Redesigning a Minibinder for a CRM Domain Protein

The target was a CRM domain-containing protein from Methanomicrobiaceae.

Target sequence: MSRRELNKELNELKATVWIGKNGIGESTVEEIKRQIKDSGTIKIKWLRSTDVNPEDIADKTGSTLVQTRGRTMVLQKRKK

Starting binder sequence: MKIRLFWPELGADATIRFDEKTNDLYVRFNGDPPRFISVYLDASDREEFERAKDDEEALIRFIESLMEE

Backbone model:
């Protein structure tokens, strides 16, 4: 799959997690880990007013940050 | 704590969970794919949640207010 085709596919992915007011807590990190384990790839959205660091979330969830676009990020299960 | 209700604006069933240890409010909407909302409640939000949790209409309005911005 080319990079252009991958980017199109990721842009079309529907977000399954929305980080709301006051940011991210421990339960949210665990939920993200669970979803990545189950689905392999997930898209996350957050509010404009919420200060979210995509790289920090990827690190905390043990996942790979594949894309950021606007207020969305895509996380993917790490390959061994 | 777990609450089930129908969300009229979205036309979907939702399960609301609240973790008293972490003050995380978690909402799962049925669908394909299912969607999840995660919100951390500060002290004032927690008080409002406690007042709203027994009234489905009030609870829906409370959660929507947390996601507006």

Every structure and effect described here came from computational prediction, and none was measured.

The first trial made the swaps D24M, S38A and Y40Q, giving what was predicted to be a far better binder. M24 settled against target N22. A38 kept the backbone hydrogen bonds that paired its strand with target W18 and G20, but traded serine's hydrogen bond to target T28 for packing against G23. Q40 still engaged target N22 and added a backbone bond to K21. Longer strand pairing may have outweighed the loss of binder D45's salt bridge to target K21, although no swap could be credited alone. This variant became the working design.

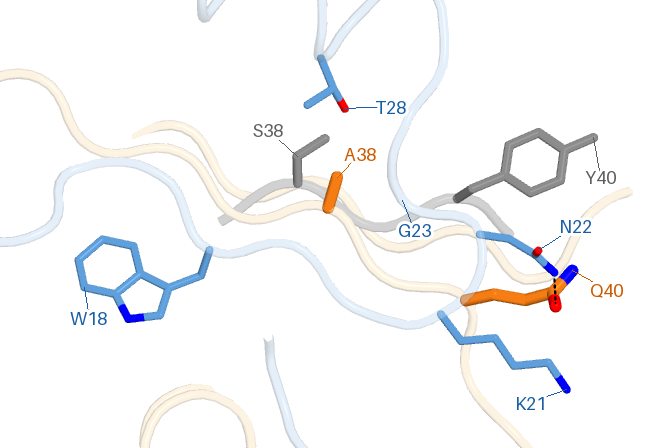
Swaps S38A and Y40Q, with old side chains in gray, new ones in orange, and target W18, K21, N22, G23 and T28 in blue. Dashes in these pictures mark polar contacts in a single prediction; the discussion ignores those that don't recur across predictions.

Given I37L and V39T in trial 2, binding was expected to improve. Leucine lay against target W18, as isoleucine had. Threonine, shaped like valine but bearing a hydroxyl, stayed on target G20, reached L47 and hydrogen-bonded to the K21 backbone. Binder R35 also gained packing on target T16, and binder Q40 on target K21. Both swaps joined the working design.

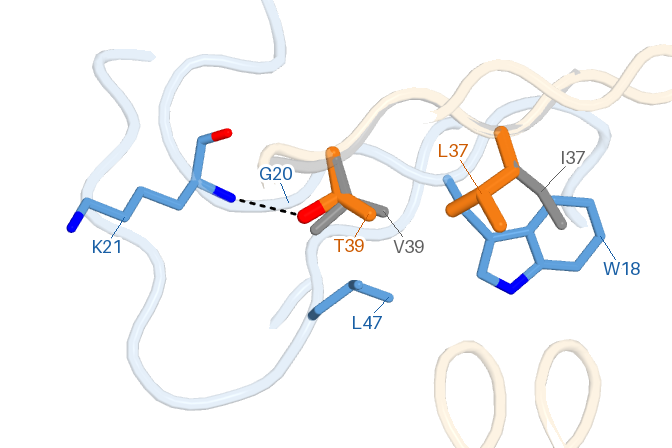
V39T and I37L beside target W18, G20, K21 and L47.

With Y26F and R28H in trial 3, predicted affinity held about steady. Either ring at binder position 26 only grazed target S27. Histidine gave up arginine's salt bridge to target E31 but also eased the crowding of positive charges near target R34, so the effects may have cancelled. Neither swap was kept.

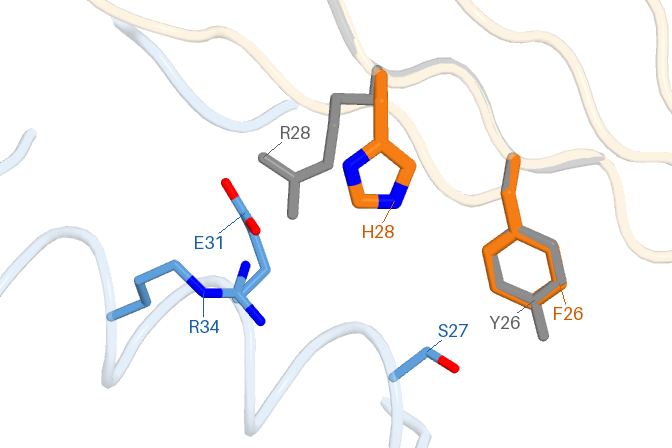
R28H and Y26F with target S27, E31 and R34.

For the R28V and L37I variant of trial 4, expected binding was weaker than the working design's. V28 had no lasting contact with the target. I37 still met target W18, but binder R35 slipped off target T16. Since losing the salt bridge had been tolerated in trial 3, side-chain shape at position 37 was a plausible contributor. Both swaps were dropped.

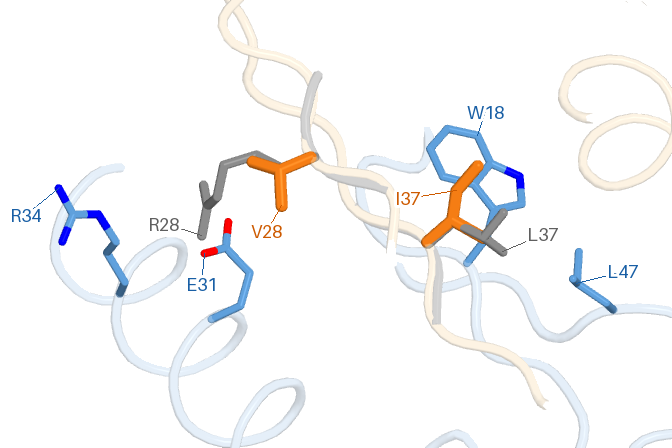
L37I and R28V with target W18, E31, R34 and L47.

In trial 5, T39P and M67F were predicted to reduce binding sharply and were discarded. The binder could not be placed reliably, leaving the new contacts unknown. Proline lacks both threonine's hydroxyl and a backbone amide hydrogen, so it may have disrupted the strand beside target G20 and K21. Phenylalanine may also have fitted target W18 less well than flexible methionine.

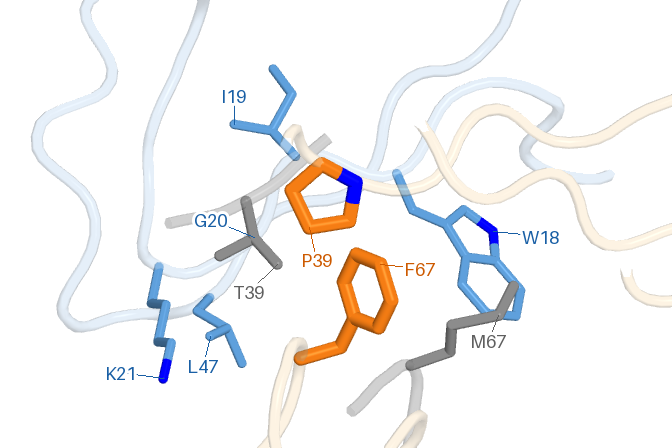
T39P and M67F with target W18, I19, G20, K21 and L47.

The modelled complex bearing L66I and E69K, in trial 6, was about as tight as the working design's, and neither swap was retained. Binder residue 66 merely brushed target L47 in either form. K69 exchanged glutamate's contacts with target L47 and R48 for a backbone hydrogen bond to R71, suggesting that the binder's tail had alternative ways to settle.

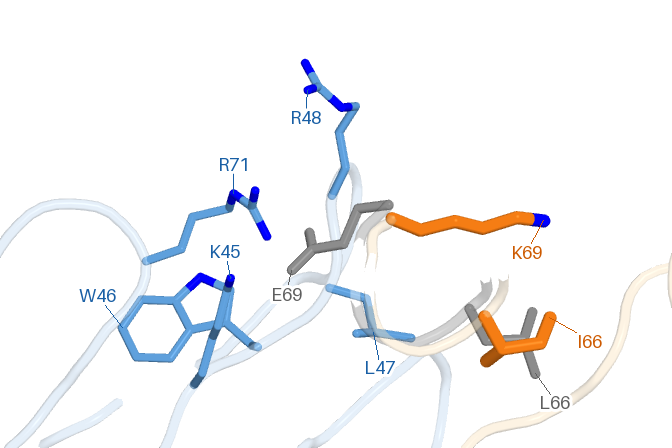
E69K and L66I near target L47, R48 and R71.

Trial 7 introduced Q40R and E69Q, yielding a worse predicted binder. R40 kept the backbone bond to target K21 but no longer packed against it, while Q69 made a backbone bond to target R48 without glutamate's packing. Binder M24, R35 and F36 lost their respective packing on target N22, T16 and T28, and new contacts nearby apparently did not compensate. The working design stayed as it was.

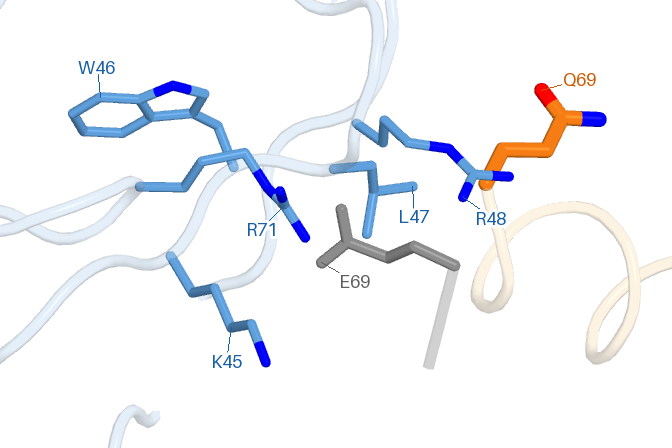
E69Q near target L47, R48 and R71.

Given R35G and Q40D in trial 8, computed binding was diminished, and the pair was set aside. Glycine removed the long side chain that had rested on target T16 and W18. D40 reproduced glutamine's contacts with target K21 and N22, although binder A38 left target G23. The lost arginine packing, perhaps compounded by glycine's flexibility within a strand, offered the simpler explanation.

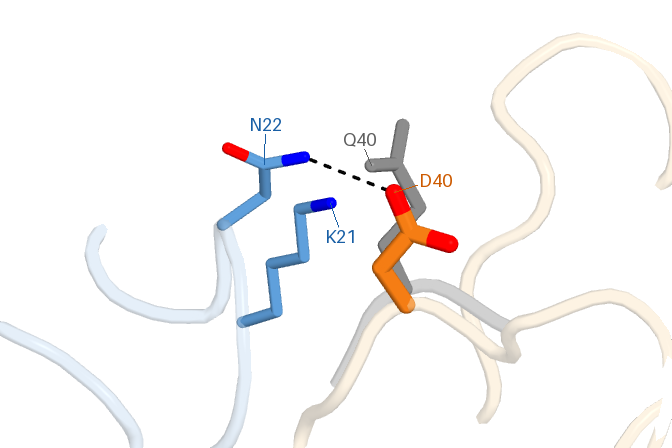
Q40D beside target K21 and N22.

When the binder carried R28D, L37V and T39S in trial 9, its predicted affinity fell. D28 put a negative charge near target E31, where arginine had formed a salt bridge. V37 still touched target W18, and S39 kept the bond to the target K21 backbone but, lacking threonine's methyl group, missed L47. Repulsion and thinner packing could both have contributed. None of the swaps was kept.

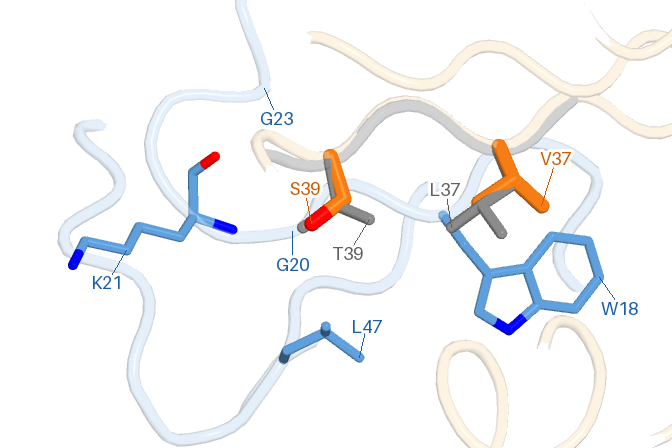
T39S and L37V with target W18, G20, K21 and L47.

For trial 10's Q40F and L66M variant, binding was expected to be weaker than the working design's. Phenylalanine preserved the backbone pairing with target K21, but lost the packing on that residue and the hydrogen bond to N22, which its ring could not supply. M66 only skimmed target G20 and L47. Neighbouring contacts shifted as in trial 7, hinting that bulk at binder position 40 disturbed the fit. The variant was dropped.

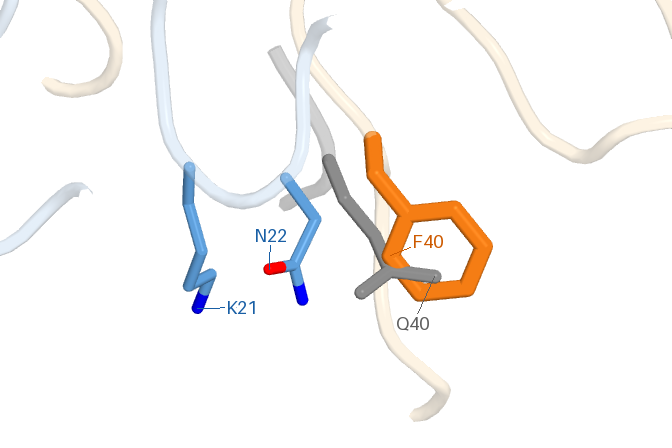
Q40F beside target K21 and N22.

In trial 11, F36L and L66P greatly reduced predicted binding and were rejected. No dependable bound arrangement emerged. Binder F36 had paired with the backbone of target T16 and W18 while packing against T28 and E31. Leucine may have filled that space poorly, or proline may have broken the binder's second helix.

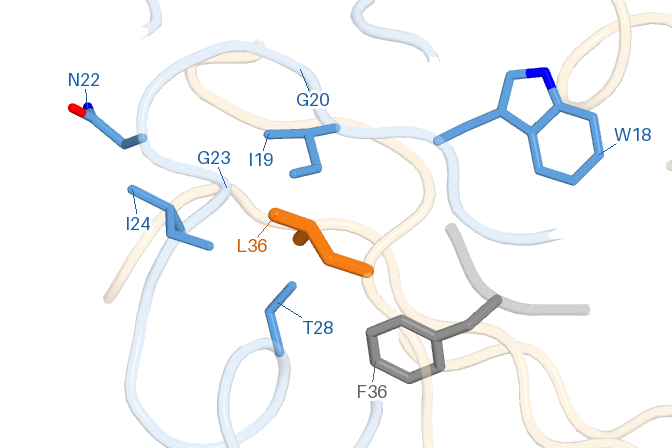
F36L, with the variant laid onto the earlier design's pose, near target W18, I19, I24 and T28.

The complex formed with A38S, T39V and Q40E in trial 12 was predicted to be looser than the working design's. S38 added hydrogen bonds to target G23 and T28. However, V39 lost the bond to the target K21 backbone and the packing on L47, and E40 stopped packing on target K21. Serine's extra bonds seemingly could not repay those losses, and the swaps were not adopted.

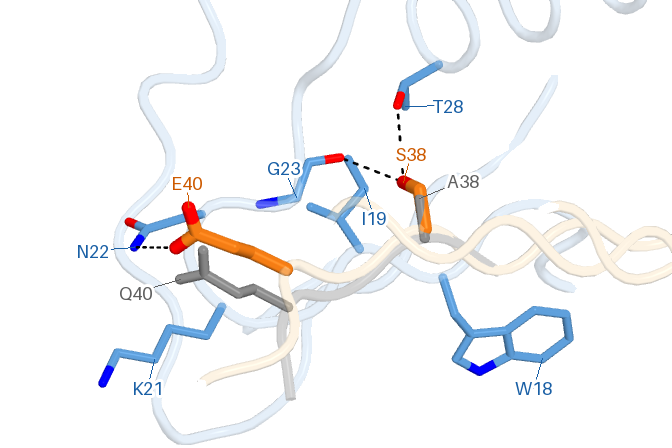
A38S and Q40E with target W18, K21, N22, G23 and T28.

Trial 13 combined T39D, M67Y and E69D, producing a far worse predicted binder. Both aspartates lost contact with target L47, and D69 also lost the hydrogen bond to the target R48 backbone. Y67 remained on target W18, while binder R35 left target T16 and approached the similarly charged K14. A carboxylate at position 39 probably suited the nonpolar surface around target L47 poorly, though its effect was not isolated. All were discarded.

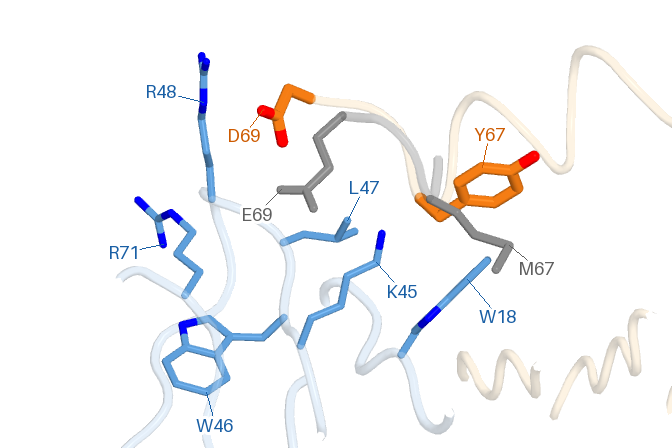
E69D and M67Y with target W18, L47, R48 and R71.

Given E48R and E69Q in trial 14, improved binding was predicted. Q69 rested against target R48 and formed a backbone hydrogen bond with R71, giving up glutamate's bond to R48 and packing on L47. The binder's new arginine, in its first helix, had no stable target contact, nor had the glutamate before it. The contacts did not clearly explain the gain, but both swaps entered the working design.

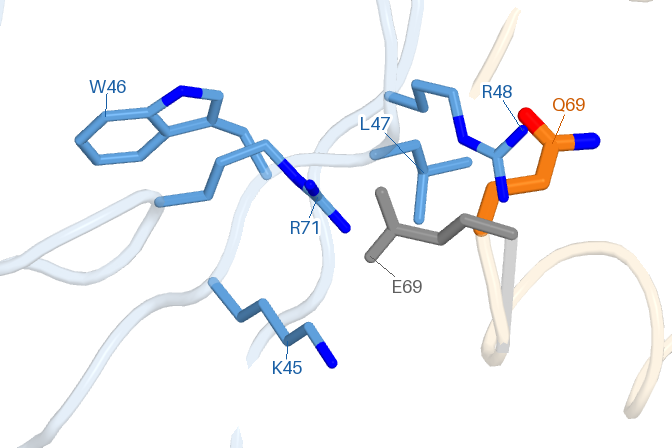
E69Q with target K45, W46, L47, R48 and R71.

With D13S, R17E and V27A in trial 15, computed affinity fell, and the swaps were left out. None of these binder positions held a steady target contact before or after. An indirect effect on the binder's sheet was possible, but the interface offered no explanation.

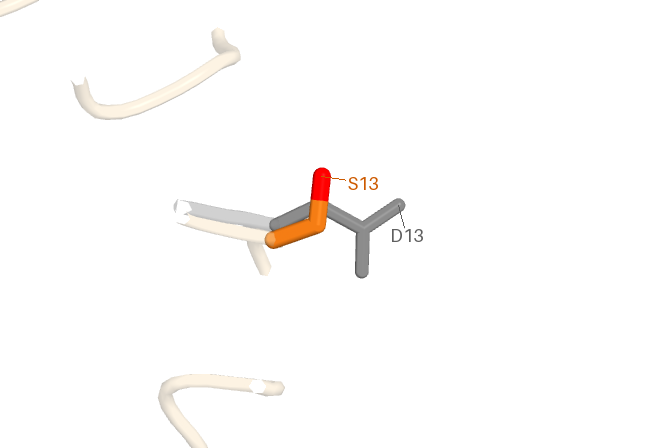
D13S, with no target residue close enough to draw.

For the P8L and D45Q variant of trial 16, modelled binding was weaker than the working design's. Neither position engaged the target consistently in either form. Binder Y26 and F36 actually gained packing on target S27 and V17, respectively, so the contacts left the decline unexplained. The pair was not kept.

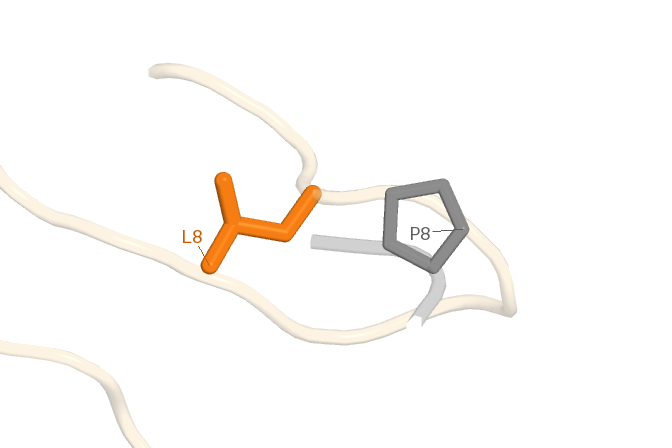
P8L, with the old binder laid onto the new pose and no target residue close enough to draw.

In trial 17, A38S, T39V and Q40E, now applied to the updated working design, were predicted to reduce binding greatly. S38 again gained bonds to target G23 and T28, while V39 and E40 gave up the same contacts as in trial 12. Binder Q69 also switched its backbone bond from target R71 to R48. The combination was again rejected.

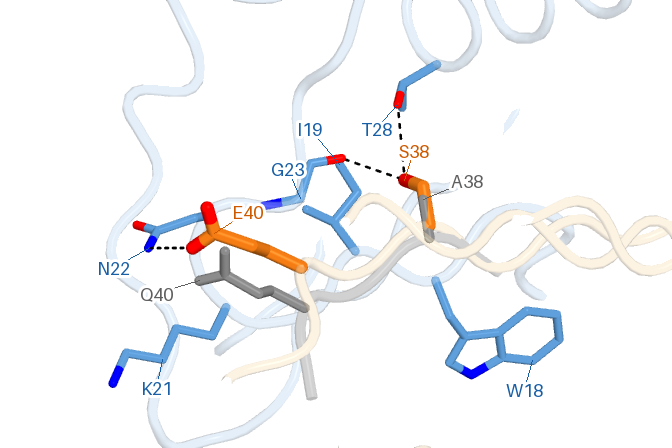
A38S and Q40E beside target W18, I19, K21, N22, G23 and T28.

The complex bearing R4L and E50L in trial 18 was predicted to be about as tight as the working design's. Both swaps replaced charged binder residues with leucine at positions that had no persistent target contact before or after, consistent with the neutral result. Neither was carried forward.

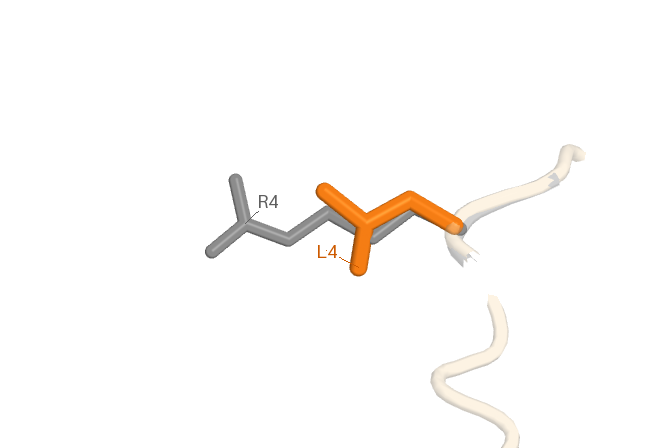
R4L, with no target residue near enough to show.

Trial 19 made W7P and E56A, predicted to be a roughly neutral change. Neither the old nor the new residues held on to the target, and added packing between binder Y26 and target S27 brought no evident benefit. The working design was unchanged.

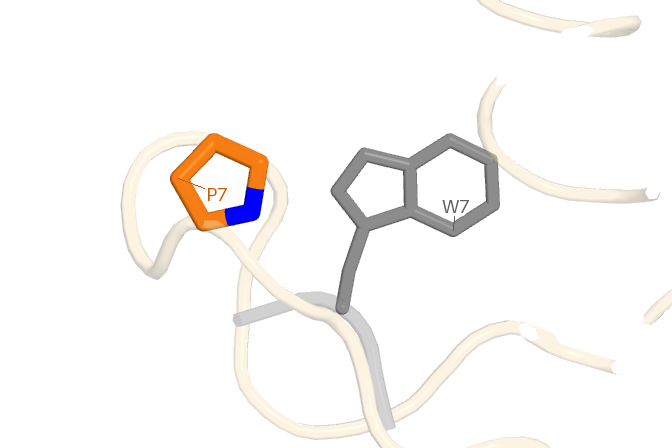
W7P, with the old binder laid onto the new pose and no target residue near enough to show.

The best design overall came from trial 14 and carried D24M, L37 in place of isoleucine, S38A, V39T, Y40Q, E48R and E69Q. It was predicted to bind far better than the starting binder, through a confidently modelled interface.

Final binder sequence: MKIRLFWPELGADATIRFDEKTNMLYVRFNGDPPRFLATQLDASDRERFERAKDDEEALIRFIESLMEQ

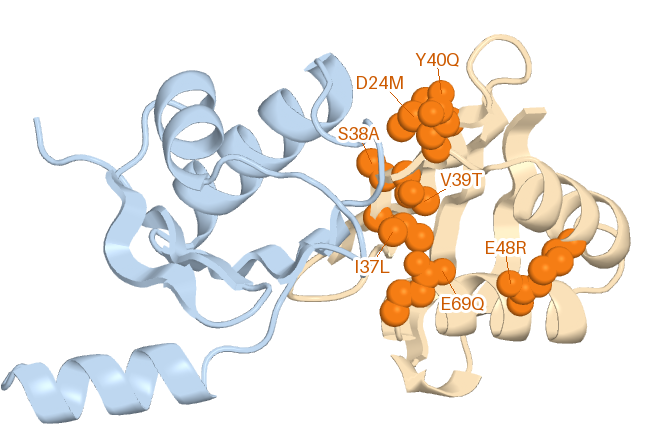
The whole final complex, with the target in pale blue, the binder in pale orange and side chains that differ from the start as orange spheres.

Above all, the predictions favored a binder strand whose backbone, at positions 36, 38 and 40, paired with target T16, W18, G20 and K21. Along that strand, the preferred combination had a long arginine at 35 over target T16 and W18, an aromatic ring at 36 against T28 and E31, leucine at 37 on W18, and a small alanine at 38 by G23. Threonine at 39 offered both a hydrogen bond to the target K21 backbone and packing on L47, while neutral, polar glutamine at 40 suited target K21 and N22. Around this core, binder M24 covered target N22, M67 covered target W18, and Q69 reached target R48 and R71. The salt bridge from binder R28 to target E31 appeared dispensable.

The predictions disfavored variants with proline at binder position 39 or 66, glycine at 35, aspartate at 28 or 39, isoleucine or valine at 37, or a bulky or charged residue at 40. Because the swaps always came in groups, these preferences for single positions remained inferences. Together they favored preserving the strand pairing and the close packing around it over adding hydrogen bonds at their expense.